Side-chain swaps in a minibinder against ESR16

Target, the ESR16 protein from Opiinae (possibly one domain of it): MFGKTTLVFTTVLCLIALGDSTDVKQCANGGGNTIKSTVITECDEPPCELKRGTRVEIEQKFVPDRDVKSLKTSVHATILGLPLPFVGVDGSDACNHVYDAQGNVAGCPLKAGTEYHYKNGFPVRKIYPKVSLDVYWALVEDGNPITCFEVPSKIID

Starting binder, 93 residues: NDDIFEFMEELIEEYPNEELQKLAIAFWFFYAQVYAFNNDDDDDDDDDDDDDDDYRELKRRIKSYFRYFERKFPNYLSEDEMEFFRKSIRELL

Structure prediction before any mutation:
């Protein structure tokens, strides 16, 4: 009767391999292949709970697939299939939020094949609706994605 | 101004019509962004005139969504509730 013991060991090994990266979705239109990891405040597995009255931080390691001269955010929320922009966050300059692998501000231009770290945050206002949403977050050069991810989220108290 | 946000929350929760829910959420989302901009607690040295253009567009969308709501759902709210909305929008803008 040799079959039961082997299954137990396999299950235990699967539970040990946990990281602290957020399990984000790749965008349908590209930009996901440059991302090495994404970490969102207190979010391992979506939906990410975004507490009103707090600040949510994003840290993202990425390797551009081309040289990048300029970089801007492209950010919106999809609620019940309706894309709603985050004004003030969307279309913001991102170059000053990019760091080299040593933690120094890199800024633009970025070199293809080099690892960079994107760090940013946004406030979750107390007056925002408590709804479920899909957050789209891309870094773009002239509208072309360098990075892109989507993450199911929920605004809570 | 907490009364307007409480009212919008109740509207979204009570009303199963998906078109009305989308309208209410969009209205709330834009209203909240203009409200936060007017009460700017997070000034990040952002004196850029482009931000004013973005918020002018949000104010236009609030008006447009409210006019569409009035036309599409004319009997869903009492006249007192409609006037409360109108006053809240007028004070915001």
């Amino acid at each position: 009767m040799f079959g039961k013991t082997t299954l137990v060991f396999t299950t235990v090994l699967c539970l040990i391999a946990l990281g602290d990266s957020t399990d984000v979705k790749q965008c349908a239109n590209g930009g996901g292949n440059t991302i090495k990891s994404t970490v969102i405040t207190e979010c391992d597995e979506p939906p990410c709970e975004l507490k009103r009255g707090t600040r949510v931080e994003i840290e993202q390691k990425f390797v551009p697939d081309r040289d990048v001269k300029s970089l801007k955010t492209s950010v919106h929320a999809t609620i019940l299939g309706l894309p709603l922009p985050f004004v003030g966050v969307d279309g913001s300059d991102a170059c000053n939020h990019v760091y080299d692998a040593q933690g120094n501000v890199a800024g633009c231009p970025l070199k293809a094949g080099t690892e960079y770290h994107y760090k940013n945050g946004f406030p979750v206002r107390k007056i925002y609706p408590k709804v479920s949403l899909d957050v789209y977050w891309a870094l773009v050069e002239d509208g072309n994605p360098i990075t892109c991810f989507e993450v199911p989220s929920k605004i809570i108290d | 101004n907490d009364d307007i946000f409480e009212f919008m929350e109740e509207l979204i929760e009570e009303y199963p019509n998906e078109e009305l829910q989308k309208l209410a959420i969009a209205f709330w989302f834009f209203y909240a962004q203009v409200y936060a901009f007017n009460n700017d607690d997070d000034d990040d040295d952002d004196d850029d005139d482009d931000d004013d253009d973005d918020y002018r567009e949000l104010k236009r969308r609030i008006k447009s969504y409210f006019r569409y709501f009035e036309r599409k759902f004319p009997n869903y709210l009492s006249e007192d509730e409609m006037e409360f909305f109108r006053k809240s929008i007028r004070e915001l803008l």

The site comprises a largely hydrophobic stretch of the target, from Ala77 to Gly88, and a second segment from Arg125 to Val131. The binder's second helix lies across both, flanked by contacts from its first and third helices. All structures and effects on binding are computed, not measured. Each mutant derives from the best binder so far, called the working design. Swapped residues are the binder's, and the residues they touch are the target's.

Mutant 1. Glycine goes in place of Ala36, which rests against Arg125. For the binder carrying this swap, association is predicted to be disfavored relative to the working design. No reliable pose emerges. Glycine removes the contacting methyl group and tends to destabilize helices, and either effect could be responsible.

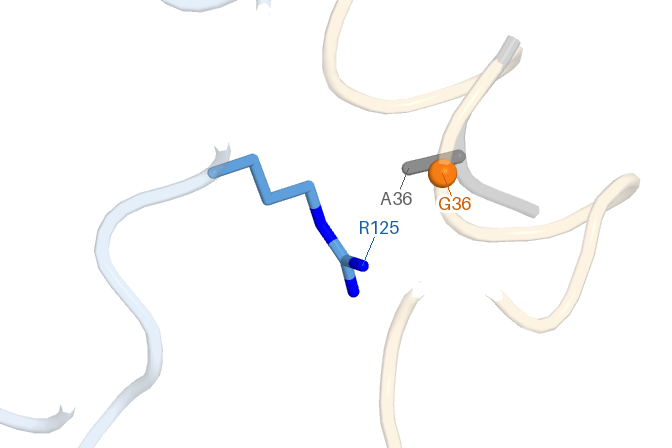
Glycine in place of Ala36 near target Arg125, with the old side chain gray, the new orange and target residues blue. The close-ups each come from a single predicted structure, whose polar contacts are dashed; the text counts only contacts that most of the models share.

Mutant 2. Serine replaces Ala26, which touches Leu84, and isoleucine replaces Leu58, which touches Val87. The complex is likely far looser than with the working design, and its geometry is uncertain. A hydroxyl may suit the hydrophobic patch poorly, and beta-branched isoleucine may fit the helix less well, but the two effects cannot be separated.

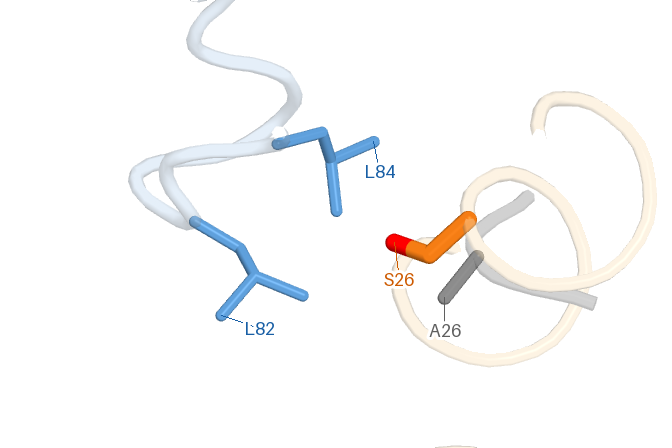
Serine in place of Ala26, with target Leu82 and Leu84.

Mutant 3. Leucine stands in place of Phe5, which lies on Ile127, and asparagine in place of Ala32, which meets Ile127 and Tyr128. If tested, this pair should come out far behind the working design. The binder cannot be placed with confidence. Both swaps disturb the surroundings of Ile127, plausibly by shrinking one contact and forcing a polar group into the other.

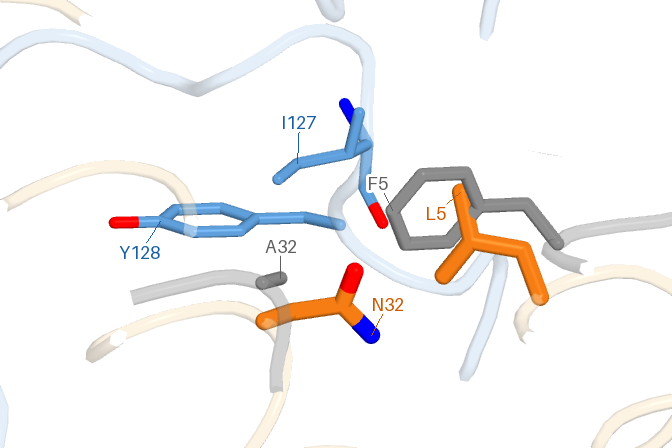
Asparagine for Ala32 and leucine for Phe5, with target Ile127 and Tyr128.

Mutant 4. Leucine replaces Phe29, which contacts Leu84, Pro85 and Phe86, and tryptophan replaces Leu58, beside Val87. Judged against the working design, the predicted hold on the target is much looser. With no dependable pose, the lost central ring and the added bulk at position 58 both remain possible causes.

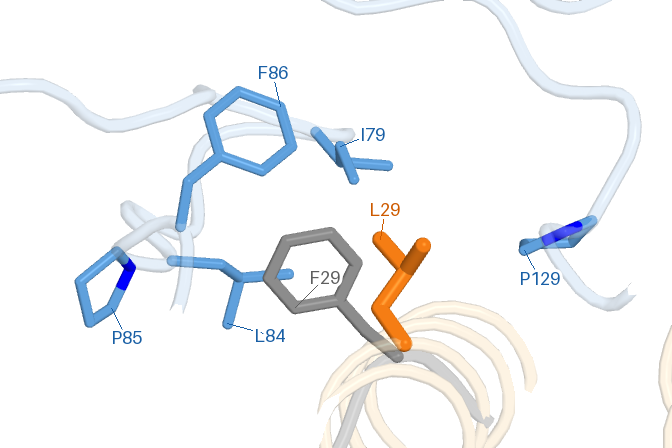
Leucine in place of Phe29, with target Ile79, Leu84, Pro85, Phe86 and Pro129.

Mutant 5. Valine goes in place of Ile25, which sits against Ile79 and Val131. Association is computed to be disfavored relative to the working design, and the pose is unresolved. Valine is only one carbon smaller, which suggests that this position needs reach to meet its hydrophobic partners.

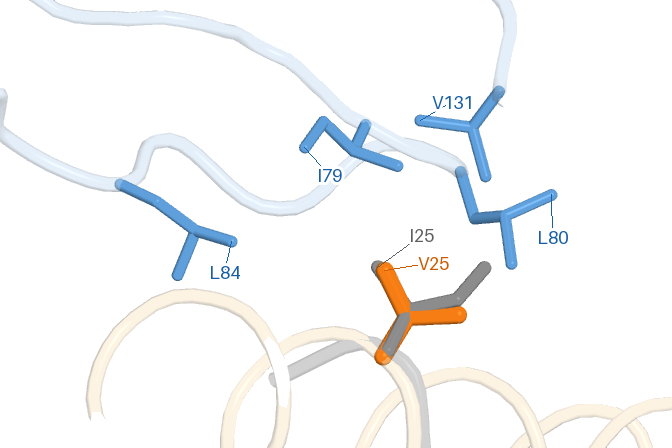
Valine in place of Ile25, with target Ile79, Leu80, Leu84 and Val131.

Mutant 6. Methionine replaces Gln21, which only grazes Leu80, and tyrosine replaces Phe30, which covers Leu84 and Pro85. The complex is likely much looser than with the working design. No trustworthy arrangement is found. Burying a hydroxyl on this nonpolar surface could be costly, although the methionine may also contribute.

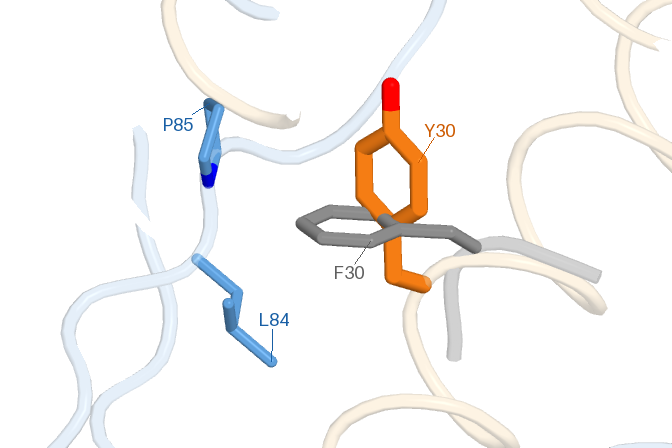
Tyrosine in place of Phe30, with target Leu84 and Pro85.

Mutant 7. Methionine stands in place of Phe5, on Ile127, and phenylalanine in place of Tyr55, on Val87. In a test, this mutant should finish behind the working design. Its placement is uncertain, so contacts offer no explanation. The starting sequence remains the working design.

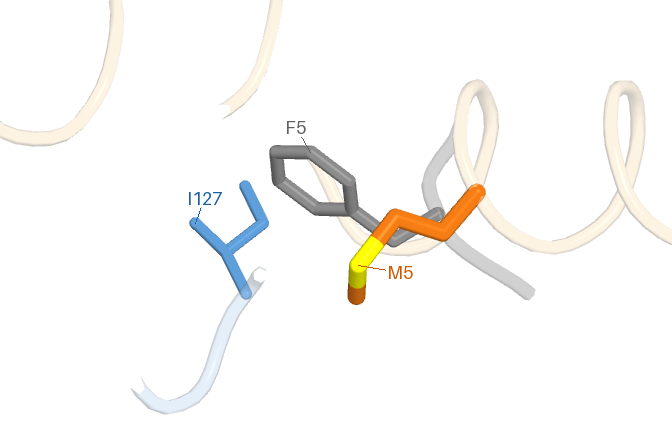
Methionine in place of Phe5, with target Ile127.

Mutant 8. Histidine replaces Trp28, which hydrogen-bonds to the Ile127 backbone and lies against Tyr128 and Pro129, and glutamine replaces Ala36, next to Arg125. Compared with the working design, the modelled hold is firmer, and both swaps are carried forward. His28 keeps the hydrogen bond and the Pro129 contact, while Gln36 lies along Arg125. Binder Glu9 gains a salt bridge to target Arg52, and binder Phe29 leaves Pro85. The smaller ring evidently suffices, and a longer polar side chain may suit the arginine, but neither swap is isolated.

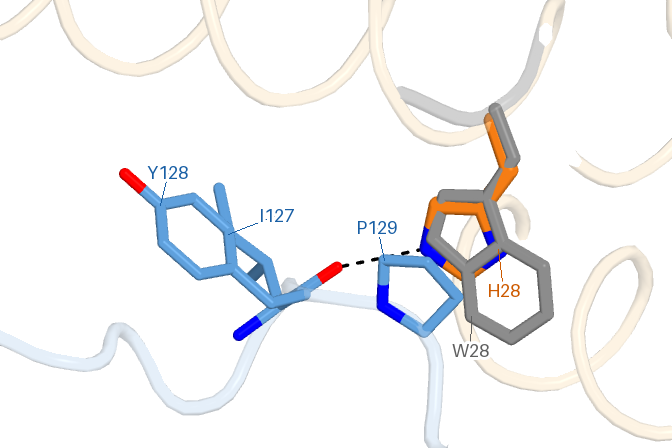
Histidine in place of Trp28, with target Ile127, Tyr128 and Pro129.

Mutant 9. Lysine goes in place of Asn75, a third-helix residue with no stable target contact. Association is predicted to be favored over the working design, so the swap is kept. Lys75 makes no lasting contact either, but the pose shifts: binder Phe29 reaches Ala77, Phe30 reaches Val87 and Gln33 reaches Phe86. The Arg52 salt bridge disappears, as do binder Gln21's contact with Leu80 and Lys22's hydrogen bond to its backbone. The effect appears indirect, and the contacts do not reveal how lysine produces it.

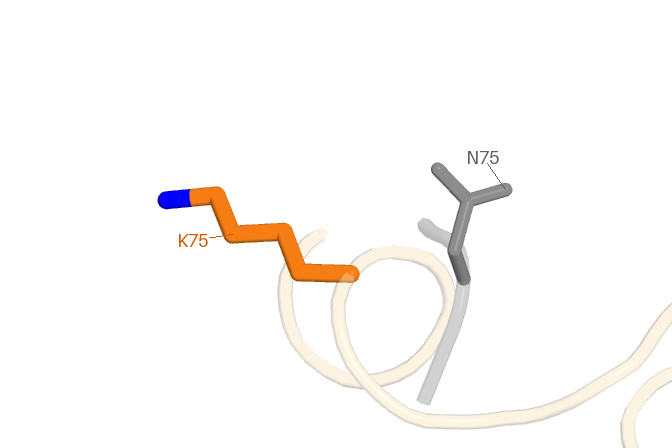
Lysine in place of Asn75, with the old binder laid onto the new pose and no target residue close enough to draw.

Mutant 10. Valine replaces Tyr65, which rests on Leu84 and Pro85, and tyrosine replaces Phe69, which rests on Leu82 and Leu84. The complex is likely looser than with the working design. Neither new residue stays in contact with the target, suggesting that the original rings help seat the third helix on this hydrophobic stretch.

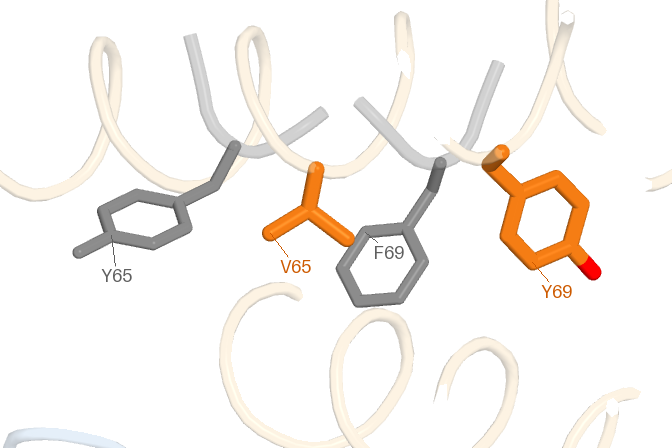
Valine for Tyr65 and tyrosine for Phe69, with the old binder laid onto the new pose and no target residue close enough to draw.

Mutant 11. Tyrosine stands in place of Ile25, now touching Val131, and glutamate in place of Tyr35, which touches Ile127. If tested, the pair should come out ahead of the working design, and both swaps are retained. Tyr25 spans Leu80, Pro129 and Val131, and Glu35 forms a salt bridge with Arg125, while binder Ala32 loses Ile127. Greater reach at position 25 fits the valine result, though the charge pairing could equally explain the gain.

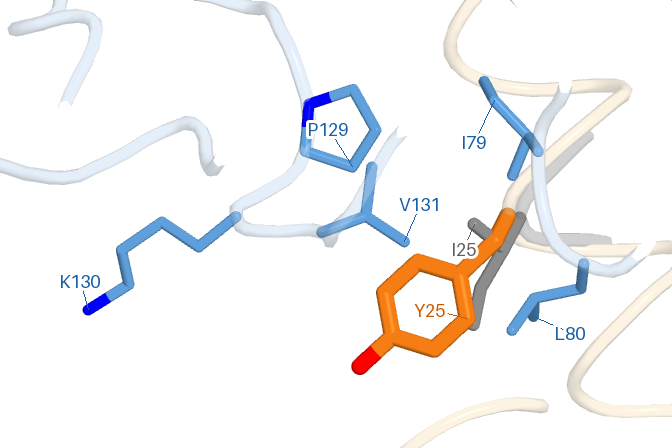
Tyrosine in place of Ile25, with target Ile79, Leu80, Pro129, Lys130 and Val131.

Mutant 12. Tyrosine replaces Phe5, on Ile127, and glutamate replaces Asp54, which now lacks a steady partner. Judged against the working design, the predicted hold is neither firmer nor looser, and the swaps are not kept. Tyr5 preserves the ring contact with Ile127. Glu54 pairs with Lys72, but a salt bridge outside the main site may add little.

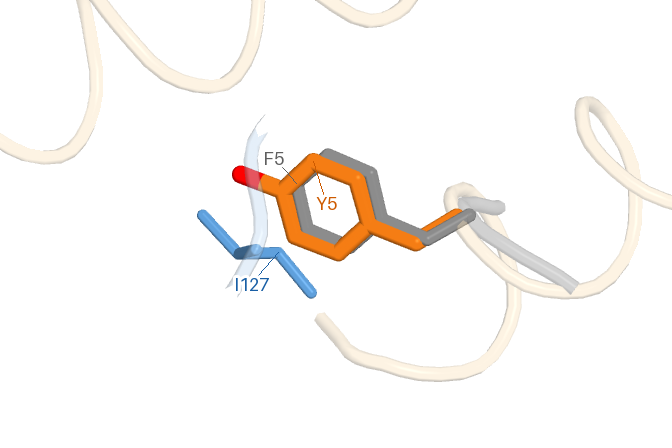
Tyrosine in place of Phe5, with target Ile127.

Mutant 13. Tyrosine goes in place of Lys22, which leans on Leu80. Association is computed to be disfavored relative to the working design. Tyr22 touches Ile79, Leu80 and Leu82, but binder Tyr25 loses Leu80. The two rings may compete for the same surface, so wider contact at one position need not help overall.

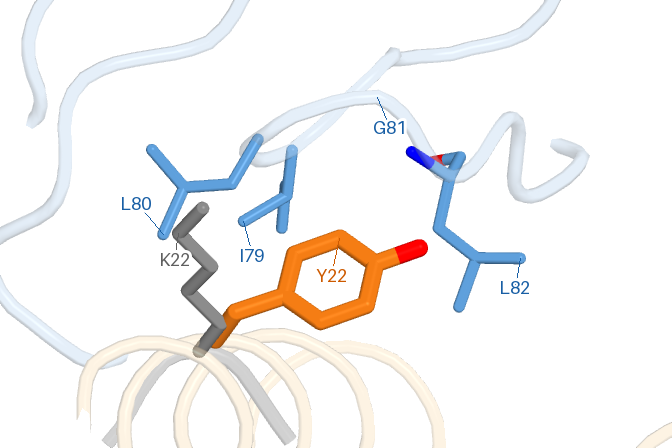
Tyrosine in place of Lys22, with target Ile79, Leu80, Gly81 and Leu82.

Mutant 14. Asparagine replaces Gln33, which hydrogen-bonds to the Pro85 and Val87 backbone and contacts Phe86, Val87 and Tyr128. Alanine replaces Val34, which just brushes Val87. The complex is likely no different in strength, and the working design stands. Asn33 keeps the packing but trades the backbone bonds for one to Tyr128, while Ala34 stays marginal. New contacts from binder Ile62 to Val87 and binder Phe69 to Leu84 may help compensate.

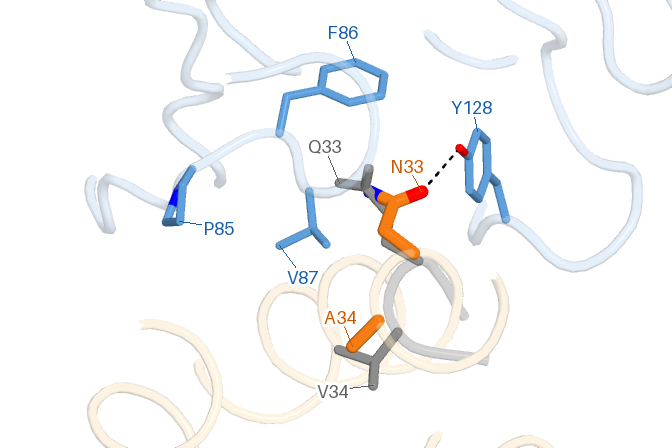
Asparagine for Gln33 and alanine for Val34, with target Pro85, Phe86, Val87 and Tyr128.

Mutant 15. Isoleucine stands in place of Ala26, now against Leu82, and glycine in place of Glu35, the partner of Arg125. In a test, this mutant should fall far behind the working design. Ile26 contacts Ile79, Leu82 and Leu84, and Gly35 loses the salt bridge. Binder Lys22 and Tyr65 gain hydrogen bonds to the target backbone, but Tyr25, Phe29 and Phe30 let go of Leu80, Ala77 and Val87, respectively. Crowding at position 26, the missing charge or a more flexible helix could each contribute.

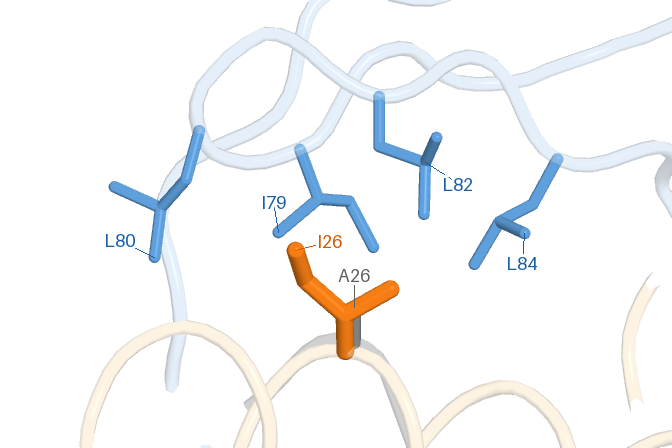
Isoleucine in place of Ala26, with target Ile79, Leu80, Leu82 and Leu84.

Mutant 16. Valine replaces Phe5, on Ile127, and tryptophan replaces Gln33, which bonds to the Pro85 and Val87 backbone. Against the working design, the expected hold is much looser. Val5 falls away from the target. Trp33 touches Pro85 and Val87 without hydrogen bonding, and binder Phe29 loses Ala77. Since asparagine is tolerated here, bulk and the lack of any polar bond may be the problem, although valine could share the cost.

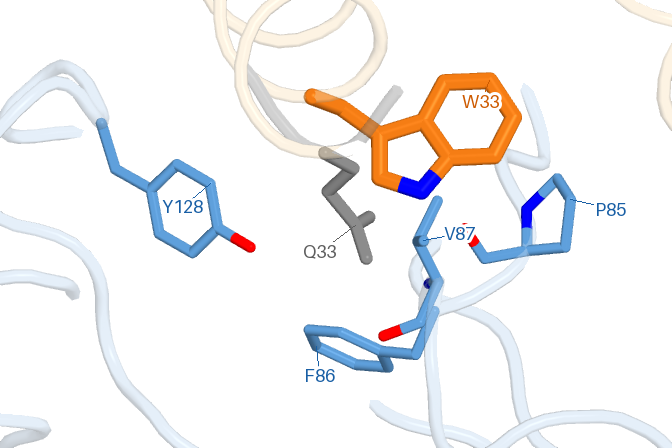
Tryptophan in place of Gln33, with target Pro85, Phe86, Val87 and Tyr128.

Mutant 17. Glutamate goes in place of Lys22, on Leu80, and valine in place of Glu35, paired with Arg125. Association is predicted to be disfavored relative to the working design. Glu22 still touches Leu80, but binder Tyr25 no longer does. Val35 gives up the salt bridge and meets Ile127, as do binder Ala32 and Gln36. The added packing apparently fails to offset the lost bridge, the charge reversal at position 22, or both.

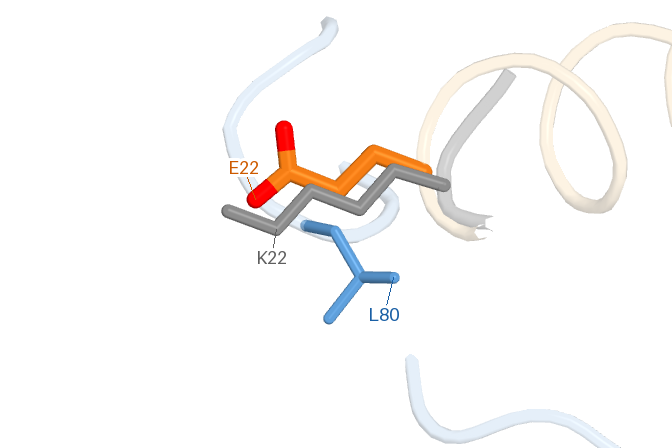
Glutamate in place of Lys22, with target Leu80.

The best design overall is mutant 11, which carries Tyr25, His28, Glu35, Gln36 and Lys75. It is predicted to bind far better than the starting binder, with a confidently modelled interface.

Final binder: NDDIFEFMEELIEEYPNEELQKLAYAFHFFYAQVEQFNNDDDDDDDDDDDDDDDYRELKRRIKSYFRYFERKFPKYLSEDEMEFFRKSIRELL

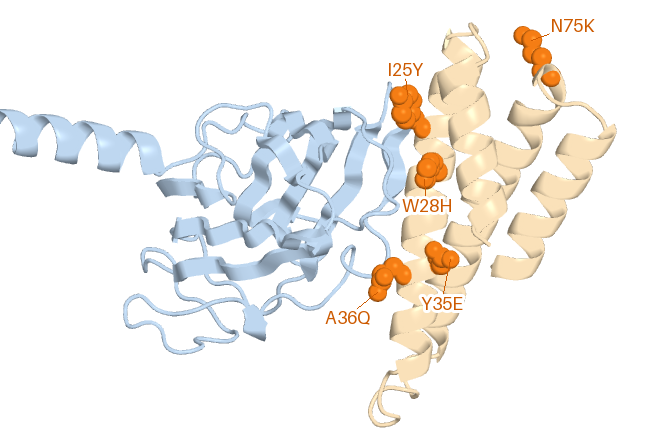
The final complex, with the target pale blue, the binder pale orange and side chains that differ from the start as orange spheres.

On this target, the predictions favor aromatic cover of the hydrophobic surface. Binder Phe29 sits centrally against Ala77, Ile79, Phe86, Tyr128, Pro129 and Ile155. Tyr25 bridges Leu80 and the Pro129 region, Phe30, Tyr65 and Phe69 cover the stretch from Leu82 to Val87, and a ring at position 5 meets Ile127. Alanine remains the preferred residue at the close-set positions 26 and 32.

The favored polar residues have specific partners. Binder His28 bonds to the Ile127 backbone, position 33 takes a hydrogen-bonding amide, and Glu35 and Gln36 engage Arg125. Binder Arg61 also pairs with Asp90, though it is never varied, and Lys75 seems to help from outside the interface.

The predictions argue against glycine in the second helix, a shorter side chain at position 25, large rings at 22 or 33, and loss of the acid at 35 or the central phenylalanines. Apart from the single swaps at 22, 25, 36 and 75, these preferences rest on paired swaps and are correspondingly tentative.